# Designing a minibinder for a phage antirepressor KilAC domain

How does a small helical protein get a grip on exposed strands and loops? This site, on a phage antirepressor KilAC domain-containing protein from Eubacteriales, mixes aromatic rings and threonines with charged residues on neighboring helices. A binder has to cover greasy surface while satisfying the polar groups around it.

Target sequence: MNQIASSKNSLLVREVAKVISKSNGIIIGEKRLYEKLRVWGLVFKNSTEPKQFAVEKGYLETVEGTRETSTGVFTYRTTRVTGKGQEYILKRLLKEEEEQLSMLS

Starting 69-residue binder: MKTLLEDFKEAVRLGPTYPTGAKQFLDYLKRRLKAGKLTPEREKEYLEIKRNEKELVAYIEAEDEADDQ

In silico complex, binder last:
């Protein structure tokens, strides 16, 4: 993993969904979290590519990685969520849940 | 000994990238094949994965969704 190209504490969106689900009583998987990111304007529709706004705010980044395979070195790109992005996502999910419960009461 | 199927599963688990990890890995293997860098055994593995790509991706993602739900 090339750590020079990534921020500290960055996680895959899948990993963020797991952390949030374990810690906060919000059940959300990777698919649903990506749908939220698209609705919130952080990721392009029908894509996992970060929008410029998300990159400029420091919420998302694209990270190149490498992996040894049985036929050579594979270079790939992943979308990762910074620590700042993780806080933003959690706060926004909690606010949406609170608003939804208020509407039901 | 690690197979290309095992490498493909790891690429699918990189998950929602642009393009997907599965597509990035298949493009990588295609380039290796065109460059003459795959053994006959690896070429056979690549062709089998490519032929069954949709089913393999669906199977692997179903396992991940069970963990992520």
């Amino acid at each position: 993993m090339n750590q020079i190209a990534s921020s500290k504490n960055s996680l895959l969106v899948r990993e963020v969904a797991k952390v949030i689900s374990k810690s906060n009583g919000i059940i959300i998987g990777e698919k649903r979290l990506y749908e939220k990111l698209r609705v919130w304007g952080l990721v392009f529709k029908n894509s996992t590519e970060p929008k410029q706004f998300a990159v400029e705010k420091g919420y998302l980044e694209t990270v190149e990685g490498t992996r040894e395979t049985s036929t050579g070195v594979f270079t790939y790109r992943t979308t990762r969520v910074t620590g700042k992005g993780q806080e933003y996502i959690l706060k926004r999910l909690l606010k949406e849940e609170e608003e939804q419960l208020s509407m039901l009461s | 000994m690690k197979t290309l199927l095992e490498d493909f599963k790891e690429a699918v688990r990189l998950g929602p990238t642009y393009p997907t990890g599965a597509k990035q890995f298949l493009d990588y293997l295609k380039r290796r094949l065109k460059a003459g860098k795959l053994t006959p055994e690896r070429e056979k593995e690549y062709l089998e994965i490519k032929r069954n790509e949709k089913e393999l991706v669906a199977y692997i993602e179903a396992e991940d969704e069970a963990d992520d739900q």

Nothing was measured at the bench: all structures and outcomes came from computation. Each trial modified the working design, meaning the best one so far. Substitutions are always in the binder.

## Trial 1: R13K/L14T/P16D

R13K/L14T/P16D was a poorer predicted binder and was dropped. No reliable complex emerged. Binder L14 had rested against target Y76 and T78, and binder P16 against target E30, Y34 and T48. Making both polar may have cost that packing.

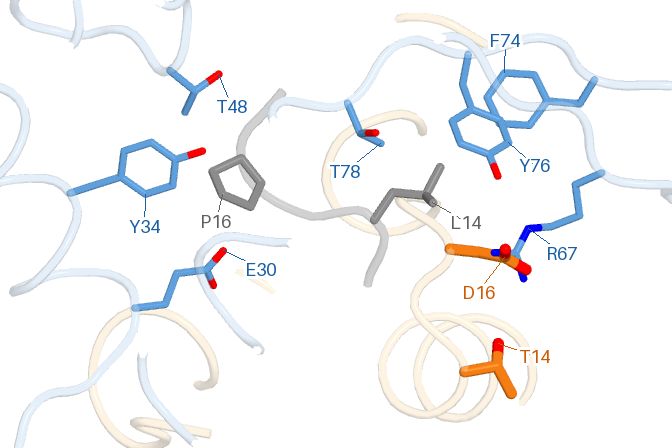
P16D and L14T overlaid on the earlier pose near target E30, Y34 and Y76, with old side chains gray, new ones orange and target residues blue. Each close-up shows one of several predicted models, with close polar atoms joined by dashes; a bond that most other predictions lack is treated as absent in the text.

## Trial 2: L14I/Y18F/R42L

L14I/Y18F/R42L left predicted binding about level and was not kept. Binder I14 still covered target Y76 and T78, and binder F18 retained the backbone hydrogen bond to target T48, which needs no side-chain hydroxyl.

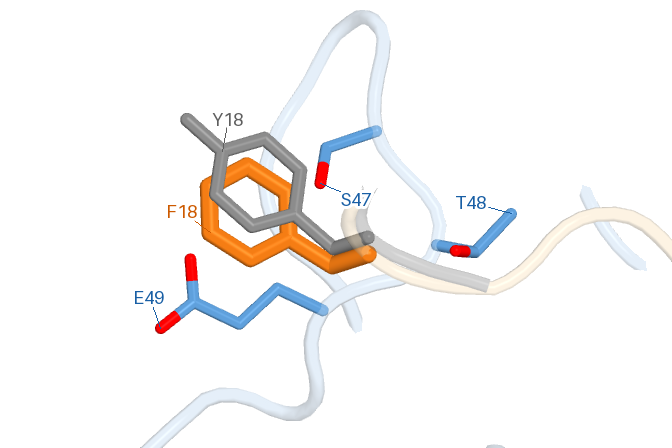
Y18F beside target S47, T48 and E49.

## Trial 3: D68E

D68E made little difference in silico, so aspartate stayed. Binder residue 68 lost a salt bridge to target R14 but also escaped the like charge of target E30, perhaps an even trade.

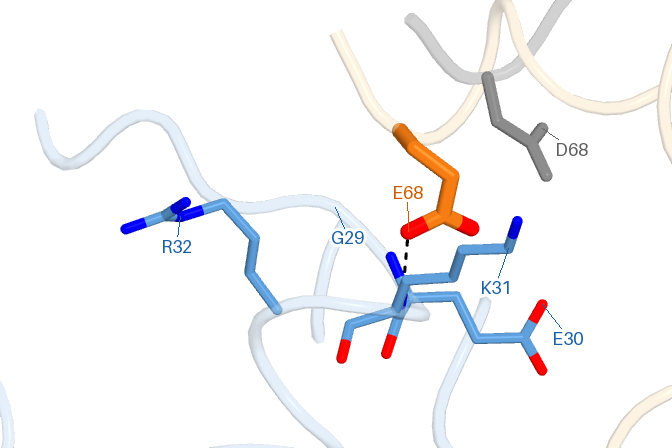
D68E near target G29, E30 and K31, with the old binder overlaid on the new pose.

## Trial 4: G15L

G15L was predicted to diminish binding and was discarded, with no dependable pose. Binder G15 had no steady target contact, so its loop may need glycine's small size or backbone freedom.

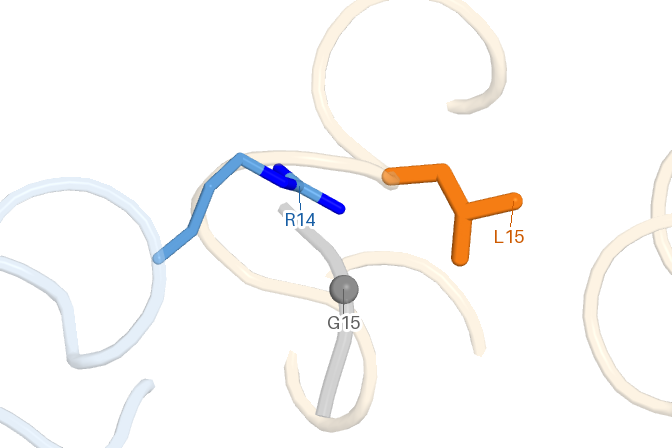
G15L overlaid on the earlier pose near target R14.

## Trial 5: D7E/V12S

D7E/V12S outperformed in silico and became the working design. Binder E7 kept the hydrogen bonds to target S70 and added packing there, plausibly through its extra methylene. Binder S12 made no steady contact, though an indirect contribution could not be excluded.

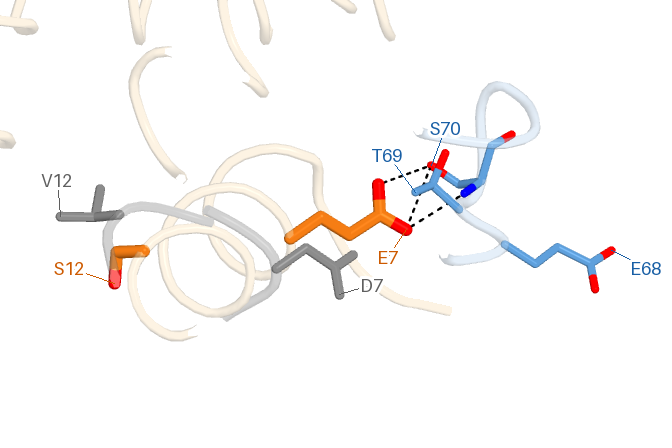
D7E and V12S with target E68, T69 and S70.

## Trial 6: Y28I/R32Q/D67A

Y28I/R32Q/D67A was a better predicted binder, and all three substitutions were carried forward. Binder I28 gave up tyrosine's hydrogen bonds to target T69, T71 and G72, lying against F74 and T75 instead. Binder Q32 added a hydrogen bond and packing with target T71, while binder A67 lost a marginal contact with target K18. The backbone of binder L14 and G15 also gained bonds to target T78. This trial could not apportion the credit.

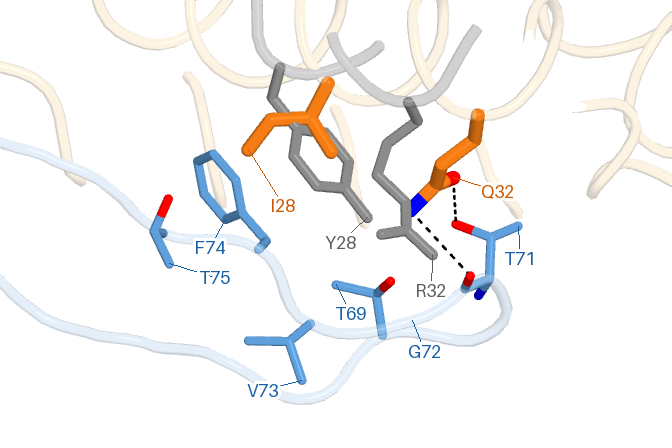
Y28I and R32Q with target T69, T71, G72 and F74.

## Trial 7: K2R/E7P/T20I

K2R/E7P/T20I underperformed badly in silico and was rejected, yielding no trustworthy complex. Binder K2 and T20 had only grazed the target. E7P was the likeliest culprit, since proline cannot replace the side-chain bonds to target S70 and strains a helix.

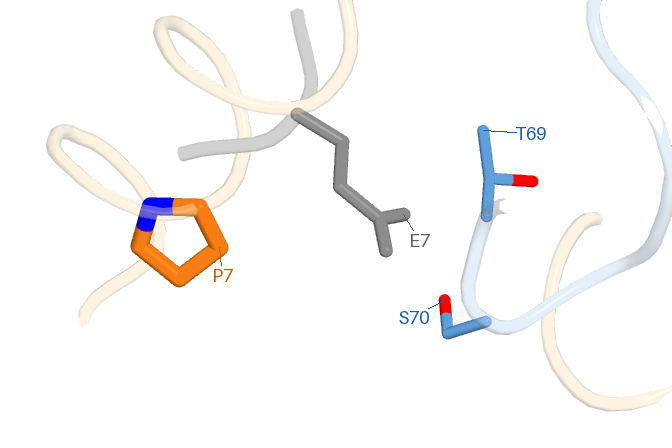
E7P overlaid on the earlier pose beside target T69 and S70.

## Trial 8: L38A/R42F/D68E

Predicted binding fell sharply with L38A/R42F/D68E, which had no reliable pose and was dropped. Binder L38 and R42 had flanked target T71, with R42 also bonding to target S70. Binder D68 had by now paired with target K18. D68E alone had been tolerated earlier, which tentatively pointed to the other two substitutions.

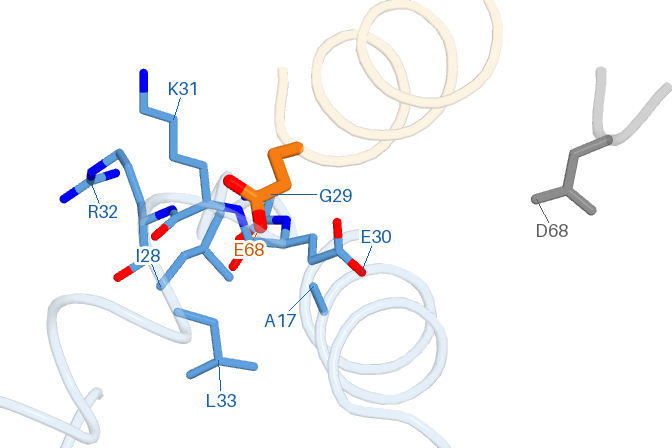
D68E overlaid on the earlier pose near target E30, K31 and R32.

## Trial 9: K2T/T17P

K2T/T17P was a much poorer predicted binder and was set aside, with its placement uncertain. Binder T17 had sat against target E30 and Y34, whereas binder K2 was peripheral. A second proline directly after binder P16 may have distorted the loop.

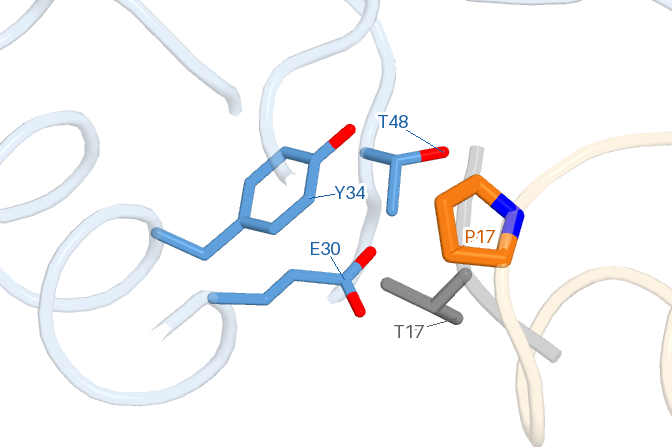
T17P with target E30, Y34 and T48.

## Trial 10: P19E

P19E was predicted to boost binding and joined the working design. The contacts did not explain this: proline had no steady partner, and glutamate landed near the like charge of target E30. Glutamate might simply suit the start of the binder's second helix.

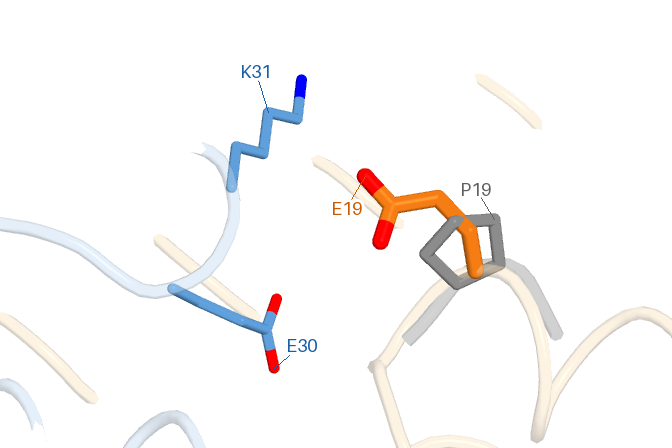
P19E near target E30 and K31.

## Trial 11: L4P/P16R/I28T

L4P/P16R/I28T strongly underperformed in silico and was discarded, without a credible complex. Binder P16 had nestled against target T48, T78 and T79, and binder I28 against target F74. Both became polar while the first helix acquired a proline, so any of the three could have been responsible.

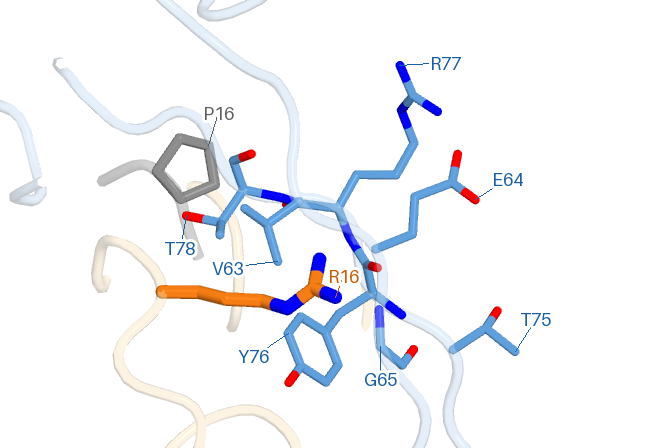
P16R overlaid on the earlier pose near target Y76, R77 and T78.

## Trial 12: E7Q/P16I

E7Q/P16I was predicted to diminish binding greatly and was not kept. No dependable pose was found. Glutamine can still form hydrogen bonds and isoleucine is still nonpolar, so the binder may need the charge of E7, the ring of P16, or both.

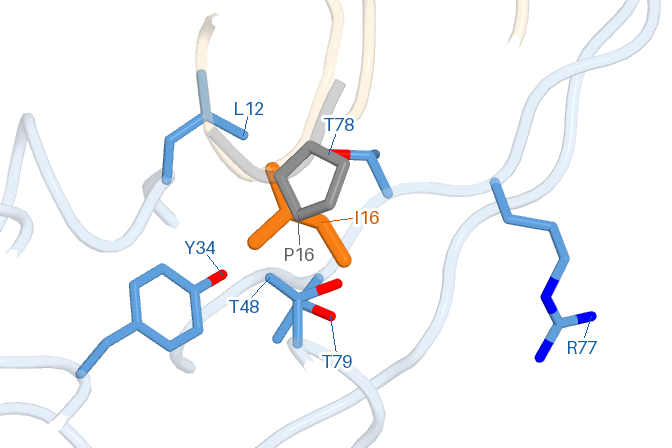
P16I overlaid on the earlier pose among target Y34, T48, T78 and T79.

## Trial 13: P16E/T17D

P16E/T17D was also a far poorer predicted binder and was rejected, again lacking a reliable complex. It put two acids into a loop that had lain against target E30 and Y34. Repulsion and loss of proline's shape were both plausible causes.

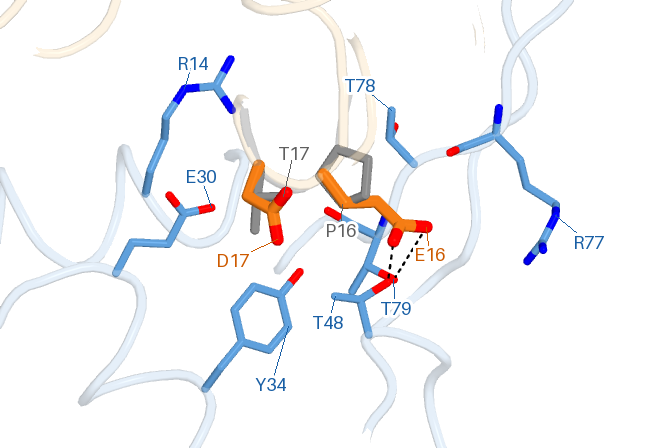
P16E and T17D with target E30, Y34, T48 and T78.

## Trial 14: Y18R

With Y18R, predicted binding hardly moved, and tyrosine was retained. Binder R18 still leaned on target R14 but swapped a hydrogen bond for like-charge proximity. A new salt bridge from binder E10 to target R67 may have compensated.

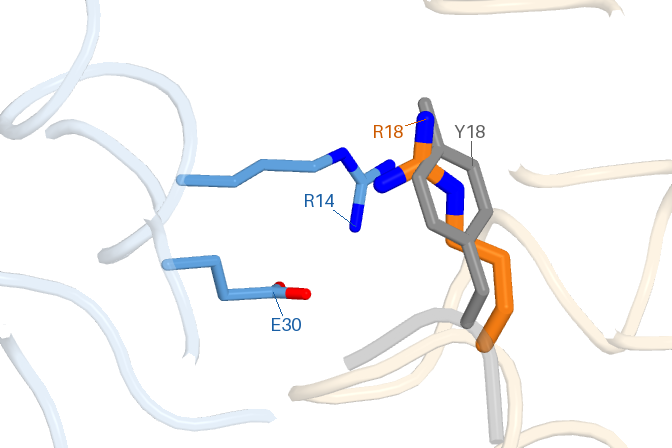
Y18R near target R14 and E30.

## Trial 15: I28Y

I28Y outperformed by a wide margin in silico and became the working design. The restored tyrosine hydrogen-bonded to target T69, T71 and the G72 backbone, and covered target V73 as well as F74. A ring with a hydroxyl seemed to suit this mixed surface, despite some lost contacts elsewhere with target T71. The gain in trial 6 therefore probably came from R32Q, D67A or both, in spite of Y28I.

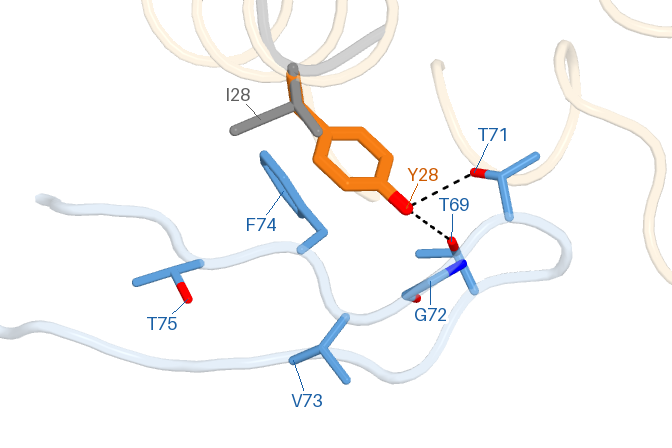
I28Y with target T69, T71, G72, V73 and F74.

## Trial 16: L14S/L38Y

L14S/L38Y was a much poorer predicted binder and was dropped. Binder S14 kept its backbone bond to target T78 and now hydrogen-bonded to target R67, but serine offers little surface to target Y76. Binder Y38 still touched target T71. Lost burial or added bulk could have explained the decline.

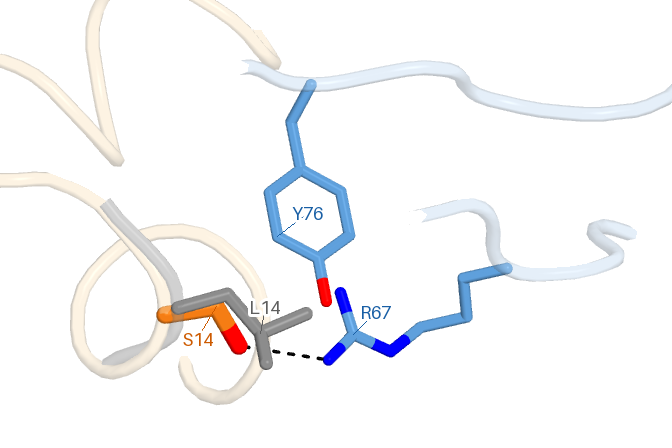
L14S beside target R67 and Y76.

## Trial 17: Q24Y

Q24Y was predicted to diminish binding, so glutamine stayed. Binder Q24 had lain across target F74 and Y76 while bonding to the backbone of target R77. Tyrosine touched F74 and R77 but lost that bond and the Y76 contact, suggesting that the slim amide fitted better.

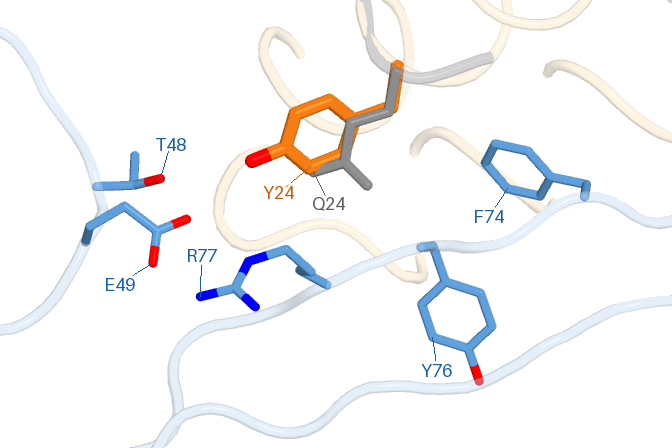
Q24Y with target F74, Y76 and R77.

## The final design

The best design came from trial 15 and carried D7E/V12S/P19E/R32Q/D67A. It was a far better predicted binder than the start, with a confidently modelled interface.

Final sequence: MKTLLEEFKEASRLGPTYETGAKQFLDYLKRQLKAGKLTPEREKEYLEIKRNEKELVAYIEAEDEAADQ

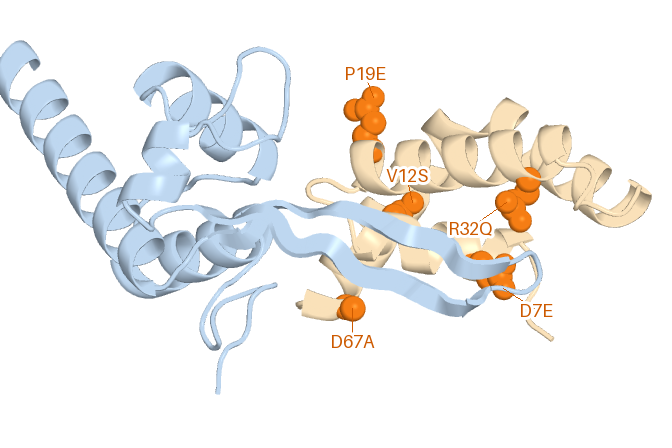
The final complex, with the target pale blue, the binder pale orange and side chains that differ from the start as orange spheres.

## What this target wants

The predictions favor covering target F74 and Y76 while hydrogen-bonding to the nearby backbone and hydroxyls. Single substitutions gave the clearest support to binder Y28, which reached the target's T69 to F74 stretch, and binder Q24, which bonded to the target R77 backbone. Binder A11 and F25 also covered target F74.

They also favor a branched nonpolar side chain at binder position 14 and an intact G15, P16, T17 loop against target Y34, T48 and T78. Every variant replacing binder P16 lost ground, though each carried other substitutions too.

Around target S70 and T71, the favored binder combination was E7, Q32, L38 and R42, none tested alone. Glutamate was preferred to proline at binder position 19 for unclear reasons, while positions 18 and 68 tolerated some change.

The predictions argue against bulk at binder position 15, tyrosine at 24 and isoleucine at 28. More tentatively, they discourage small polar residues at 14, charges at 16 and 17, and new prolines in the first helix or the loop after it.